# Substitutions in a minibinder against a Rheinheimera DUF4402 protein

## The starting design

The target is a DUF4402 domain-containing protein from Rheinheimera, or possibly one domain of it, and the binder is a 65-residue miniprotein. Every structure and outcome described here comes from computation, and none from a binding measurement.

Target sequence: MSNYNLAALIFVVFFSFYSWPAYGDITVNQQLSFGKIAITSNASVSTTTVRRNGSQQSTNKILVVQSGEPAILQLSNFPIYTTMNLSANTPVSSAMGYGGTEQFTITALDMPASVKTDLAGQATLIIGGTLATSGLGGVYYNEAVYNIYLEIEFSY

Starting binder sequence: MKRRLTLPTNLYAVPVPLPPEFDGLSRDEQYDKVLEILKRRPHTSPEQAELQAFFERTLAAKRAQ

The predicted pose of the binder on its target:
Amino acid sequence: MSNYNLAALIFVVFFSFYSWPAYGDITVNQQLSFGKIAITSNASVSTTTVRRNGSQQSTNKILVVQSGEPAILQLSNFPIYTTMNLSANTPVSSAMGYGGTEQFTITALDMPASVKTDLAGQATLIIGGTLATSGLGGVYYNEAVYNIYLEIEFSY
Amino acid sequence: MKRRLTLPTNLYAVPVPLPPEFDGLSRDEQYDKVLEILKRRPHTSPEQAELQAFFERTLAAKRAQ
């Protein structure tokens, strides 16, 4: 038996212990998108809401041009029958706009307060949300893609 | 146990200022007016051309129903 075979076996075992994952997996099967919207005025606050069922409604001076979609998350390899409490960093705004454009804010999520894993340690989470304009007259939005980074916290 | 997930979100926004005389239009009428304006806008990018093609298909589908 060669010394290299014994050393390789011991090394693999040590790496397996150091690399052991402590918790399950979260897969993003669909990202939250507010789609394509037209804004006809920023004199007052306007909103658009993507619901968990896939519908989208707007108020005031936002017209939906192309519908967005809710986020779909797949939880797997979590403890079975475990309640996971959910929270988020809303309100959260887009980065300060290039060229002086105004910010959008996600003011709320359409998200349950908790989700419970099943007998296989799995759950599906669907998340909608509400996006708002600033409503600050005299400041307007450039035609652009805007990005907003949500932080979702899972506690169990 | 706590776990954090960063979830990027996005939107594409287009400013289409409407004069005050259009404030009385229904939302469907404003929608049609905005789509009309967007169809006439010069295409400076492939994305804008794709946007117009999408609106043309969407309007045609609505009228066929």

The binder begins with a long strand that lies between two stretches of the target. Its backbone forms hydrogen bonds with target residues from A144 to Y156 on one side and from F34 to T40 on the other. Binder L5, L7, T9, L11 and A13 face largely hydrophobic target residues, while binder R4 forms a salt bridge with target E153.

A loop and two helices follow. The first helix brings binder R27 and Y31 to the target segment from S58 to V64, and the second places binder L51 and F55 against target V65.

Each mutant is built on the running best, initially this design, and compared with it. Substitutions always refer to the binder.

## Mutant 1: Y12M/A13Q

Y12M/A13Q is predicted to destabilize the complex severely. In the starting strand, Y12 lies against target K36, E143, A144 and V145 and hydrogen-bonds to E143, while A13 points toward target I37, F104 and Y146.

The mutant has no reliably modelled binding mode, so its contacts cannot be described. Methionine lacks tyrosine's ring and hydroxyl, and glutamine would bring a longer, polar side chain into a nonpolar site occupied by a methyl group. Either change could be responsible, and both are discarded.

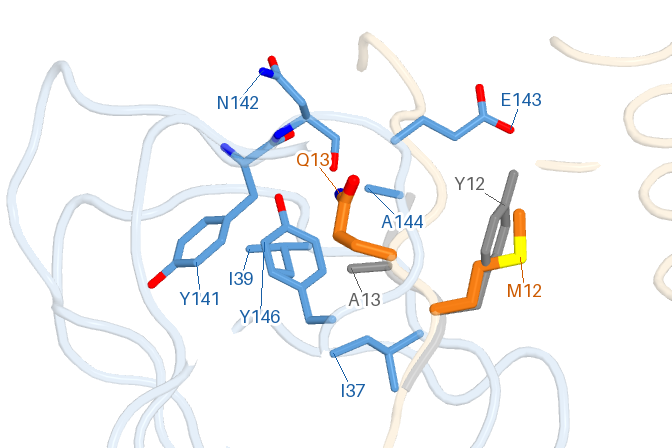
Y12M/A13Q near target I37, E143, A144 and Y146, with old side chains in gray, new ones in orange and target residues in blue. These views use one predicted model apiece and draw its polar contacts as dashes; the text counts only contacts that most of the models share.

## Mutant 2: F54A

With F54A, predicted binding is stronger. The phenylalanine in the second helix only grazes target V65 and Q66, whereas alanine rests against Q66. Elsewhere, binder T58 gains a hydrogen bond to the backbone of target V65, and binder R27 gains contact with target T59.

A plausible reading is that the ring contributes little, and that removing it lets the helix settle against the target. This mutant becomes the running best.

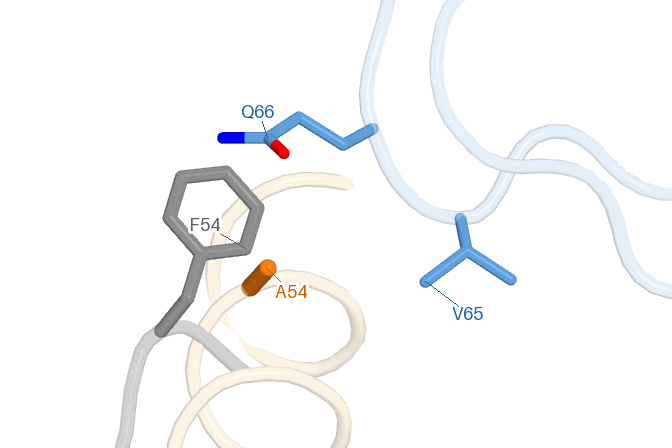
F54A beside target V65 and Q66.

## Mutant 3: R27A/F55W

R27A/F55W ranks worse. In the first helix, R27 hydrogen-bonds to the side chain of target S58 and to the backbone of S58, N60 and I62. Arginine suits such a site because it is long and can donate hydrogen bonds in several directions. Alanine keeps no lasting contact.

In the second helix, tryptophan retains the contact with target V65 and also reaches A38 and L63. Loss of the arginine network is a likely cost, but the larger ring may also fit poorly. Neither substitution is kept.

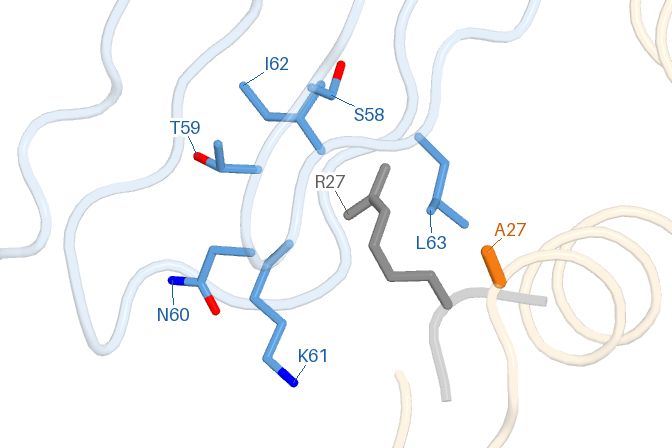
R27A beside target S58, T59, N60 and I62.

## Mutant 4: R3I/T9V/L51F

The predicted effect of R3I/T9V/L51F is positive. Near the start of the strand, isoleucine gives up arginine's contact with target I26 and its hydrogen bond to the G24 backbone, and meets target F78 instead. At position 9, valine replaces threonine's hydroxyl with a methyl group. It loses a side-chain hydrogen bond to the backbone of target I148, but adds packing against F34 and I148 to that against L32, I106 and L150.

In the second helix, F51 keeps leucine's contacts with target K36 and V65 and extends to I37 and A38. All three substitutions offer nonpolar surface to nonpolar neighbors, although their individual shares cannot be separated here. The triple mutant is the new running best.

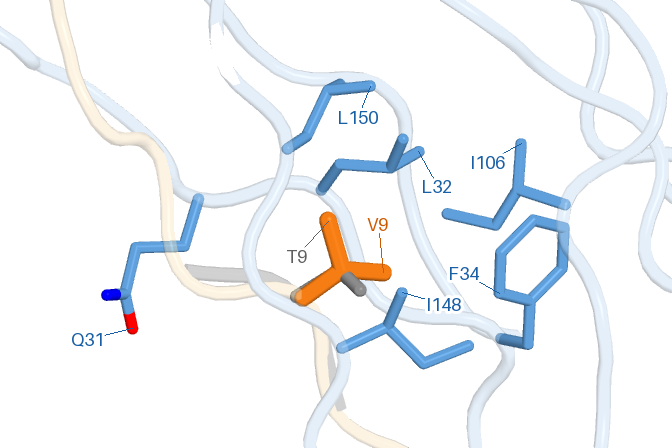
T9V among target L32, F34, I106, I148 and L150.

## Mutant 5: L5I/E21A

L5I/E21A is predicted to be neutral. In the strand, isoleucine trades leucine's contacts with target V28 and L73 for one with I26, keeping both F154 and the backbone pairing with I152. Loop position 21 has no persistent target contact as either glutamate or alanine. The running best is unchanged.

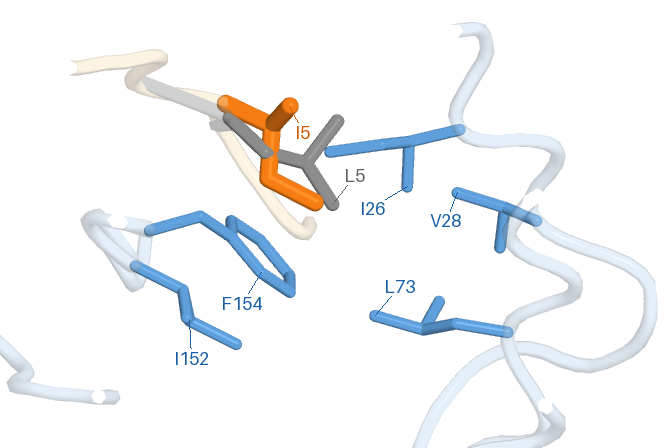
L5I among target I26, V28, L73 and F154.

## Mutant 6: N10S

On its own, N10S ranks about the same. Serine loses the hydrogen bond that asparagine makes to target S33, but the strand's backbone still pairs with target F34. The side-chain bond therefore appears dispensable, as is common for polar groups that water could satisfy instead. N10 remains in the running best.

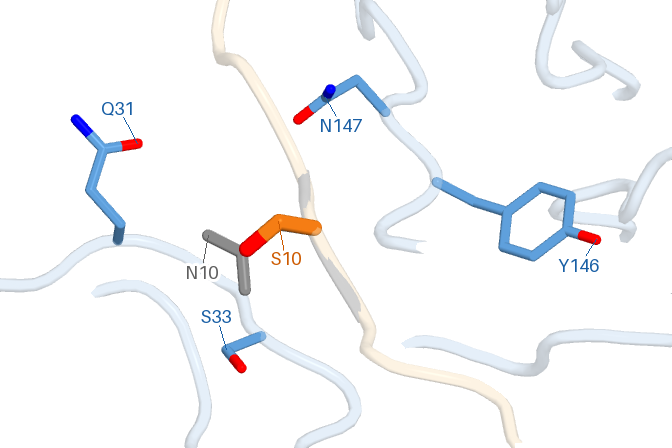
N10S near target Q31, S33 and N147.

## Mutant 7: L5I

L5I alone leaves predicted binding essentially unchanged. The side chain again shifts from target V28 and L73 toward I26 while staying against F154. Leucine and isoleucine have the same size and differ in branching, and this hydrophobic patch seems to accept either shape. L5 is retained.

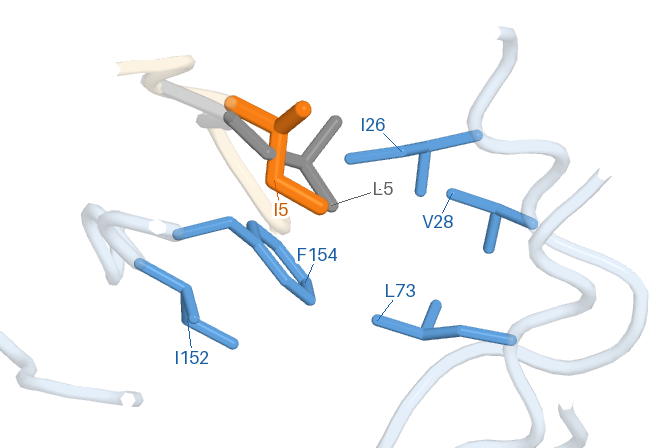
L5I with target I26, V28, L73 and F154.

## Mutant 8: Y31K

Y31K is predicted to be deleterious. The tyrosine in the first helix lies against target L63 and hydrogen-bonds to the backbone of V64. Lysine preserves a hydrogen bond to that backbone but loses the packing.

The second helix is affected too: binder F51 loses target I37 and A38, and binder Q48 loses its hydrogen bond to target E143. The ring thus seems both to cover L63 and to help position the helices, which a flexible, charged chain does less well. Y31 stays.

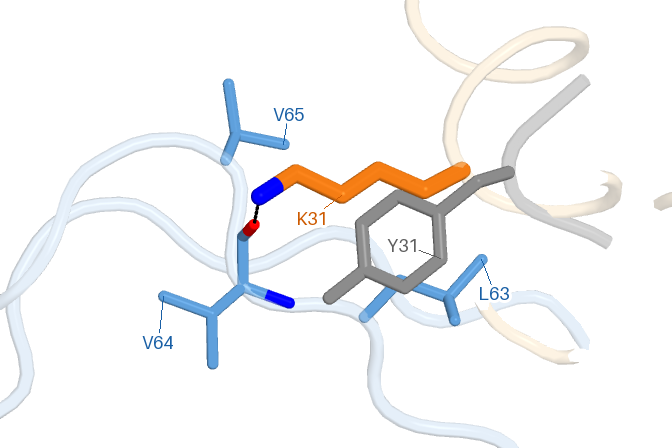
Y31K beside target L63, V64 and V65.

## Mutant 9: N10S/F55L

N10S/F55L is predicted to stabilize the complex. As before, S10 loses the bond to target S33 and keeps the backbone pairing with F34. In the second helix, leucine contacts target V65 just as phenylalanine does. Binder Y31 gains packing against target V64, while binder L5 loses target V28.

Since N10S alone is neutral in the same background, F55L is the likelier source of the gain, though the two may act together. The smaller side chain may let the helices sit more comfortably, but the contacts offer no clear explanation. Both substitutions enter the running best.

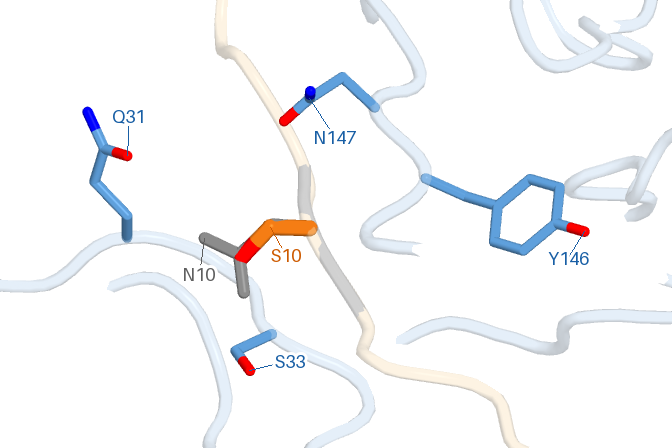
N10S with target Q31, S33, Y146 and N147.

## Mutant 10: L5I/V9T

The predicted effect of L5I/V9T is negligible. I5 leaves target L73 and touches I26, I152 and F154. Restoring threonine at position 9 recovers the side-chain hydrogen bond to the backbone of target I148, at the expense of packing against F34 and I148.

These two similarly shaped residues may offer roughly equivalent benefits at position 9, which suggests that T9V is not the main source of the gain in mutant 4. Neither change is adopted.

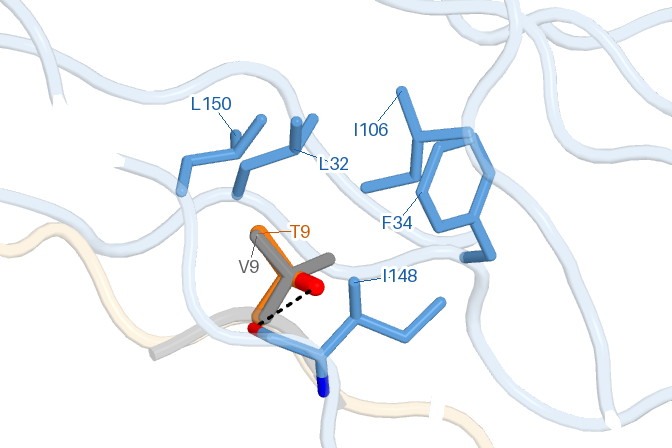
V9T among target L32, F34, I148 and L150.

## Mutant 11: V34I

V34I ranks neither better nor worse. Both side chains reach from the first helix to target L63, and isoleucine's extra carbon finds no new partner. Binder Q30 loses a hydrogen bond to target T40, while the backbone of binder S10 gains one to target S33. V34 is kept.

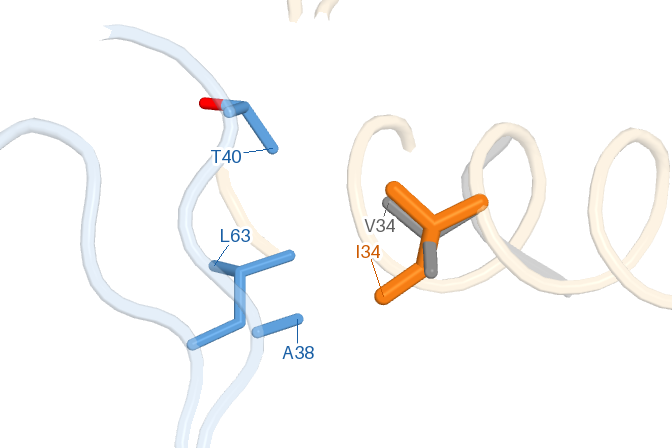
V34I near target A38, T40 and L63.

## Mutant 12: L5I

In the present background, L5I is again predicted to be neutral. Isoleucine exchanges target L73 for I26 and holds on to F154, and binder L7 picks up target A71. Hydrophobic contact appears to be redistributed without being improved, so the running best stands.

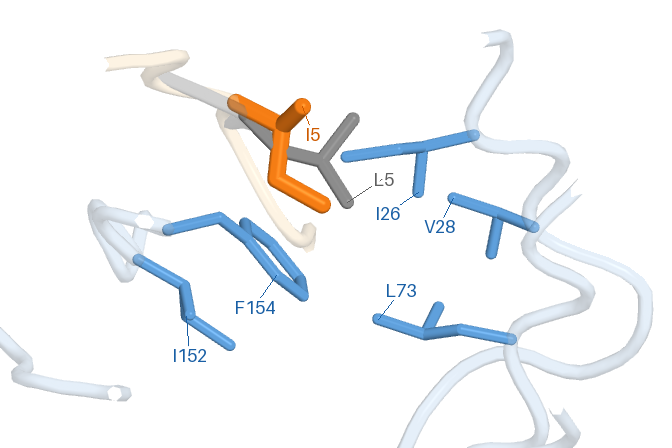
L5I in the site lined by target I26, L73, I152 and F154.

## Mutant 13: K2T/L5I/T58V

Predicted binding is about the same with K2T/L5I/T58V. Near the strand's tip, K2 only brushes target E153, F154 and S155, whereas threonine settles against E153. I5 makes its usual exchange of target L73 for I26.

In the second helix, valine cannot form threonine's hydrogen bond to the backbone of target V65 and makes nonpolar contact with that residue instead. The changes may each be minor or may offset one another, and none is carried forward.

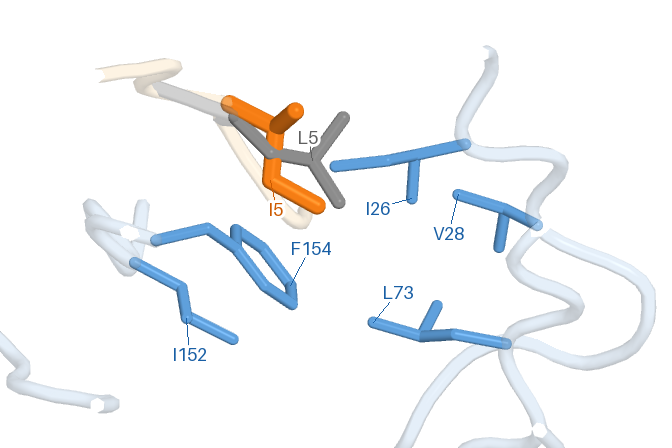
L5I near target I26, L73 and F154.

## Mutant 14: K2T/L5I/D32E

K2T/L5I/D32E has no appreciable predicted effect. T2 again meets target E153, and I5 lies against target I26 and F154. D32E lengthens an acidic side chain in the first helix, but neither form engages the target consistently. The running best remains as it is.

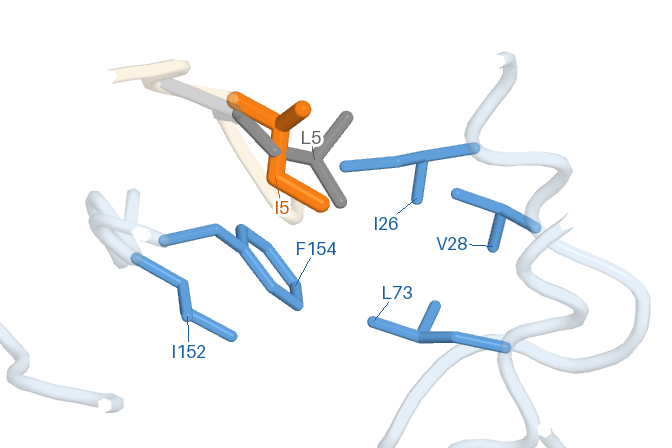
L5I surrounded by target I26, V28, I152 and F154.

## Mutant 15: F51L/A54E

For F51L/A54E, predicted binding is weaker. F51 spans target K36, I37, A38 and V65, whereas leucine only skims K36, V65 and E143. One helical turn away, glutamate contacts target Q66 and K36 and forms a salt bridge with the latter. Binder Y31 loses its packing against target V64.

An exposed salt bridge often yields little, because both charges must shed water, and it may not compensate for the lost ring. Added bulk at position 54 could also be a cost, as mutant 2 suggests. The causes are not separated, and both substitutions are dropped.

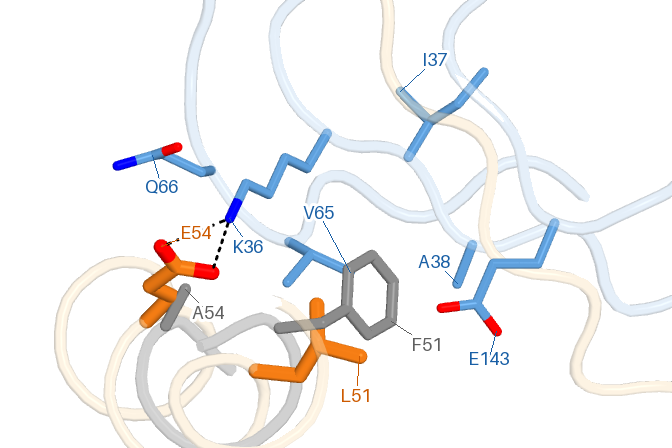
F51L/A54E beside target K36, I37, A38, V65 and Q66.

## Mutant 16: L5I/P20A/E47R

L5I/P20A/E47R ranks level with the running best. I5 once more swaps target L73 for I26. Position 20 in the loop and position 47 in the second helix have no sustained target contact before or after, which may explain why removing a proline and reversing a charge are tolerated. None of the three is kept.

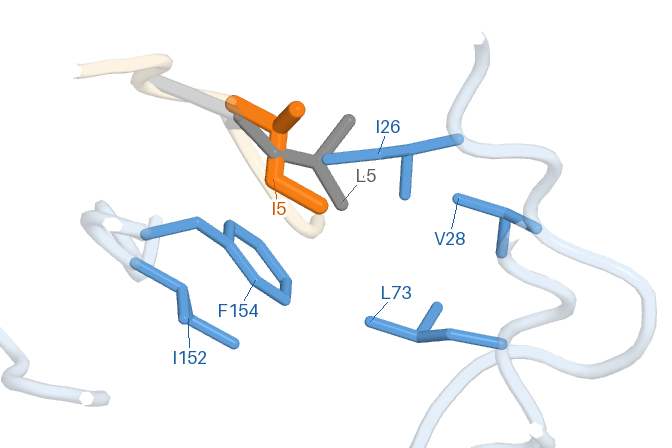
L5I alongside target I26, V28, L73 and F154.

## The final design

The best design overall is mutant 9, which carries R3I/T9V/N10S/L51F/F54A/F55L. It ranks far better than the starting design, and its interface is modelled with confidence.

Final binder sequence: MKIRLTLPVSLYAVPVPLPPEFDGLSRDEQYDKVLEILKRRPHTSPEQAEFQAALERTLAAKRAQ

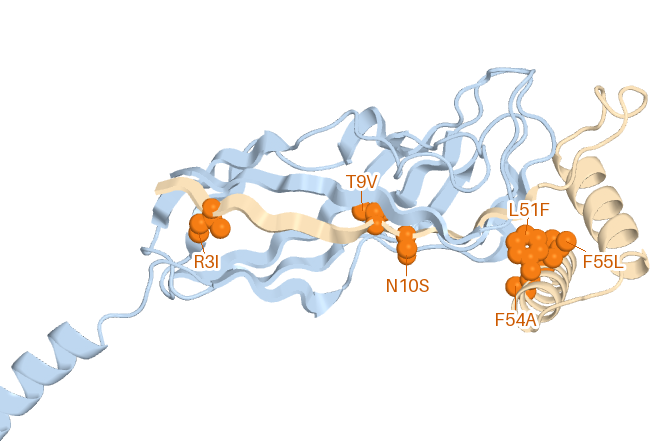
The final complex, with the target in pale blue, the binder in pale orange and side chains that differ from the start as orange spheres.

## What this target wants from a binder

The predictions favor a long strand that pairs through its backbone with the target on both sides and presents nonpolar side chains at alternating positions. Binder I3, L5, L7, V9, L11 and A13 fill this role, from target F78 and F154 at one end to I37, F104 and Y146 at the other. Position 5 accepts leucine or isoleucine, position 9 appears to take valine or threonine, and position 10 takes asparagine or serine. Y12 and the small A13 are best preserved, since replacing them together gives the largest predicted loss.

In the first helix, the favored designs keep an arginine at position 27 to hydrogen-bond with the target's S58 to I62 segment, and a tyrosine at position 31 to cover target L63. In the second, they combine a phenylalanine at position 51, spanning target K36 to A38 and V65, with a small residue at 54 and a leucine at 55.

The predictions argue against lysine at position 31 and a large ring at 54. They also disfavor the pairs R27A/F55W and F51L/A54E, even though each creates new contacts. The changes tried at binder positions 20, 21, 32 and 47, which lack steady contact with the target, bring no predicted gain.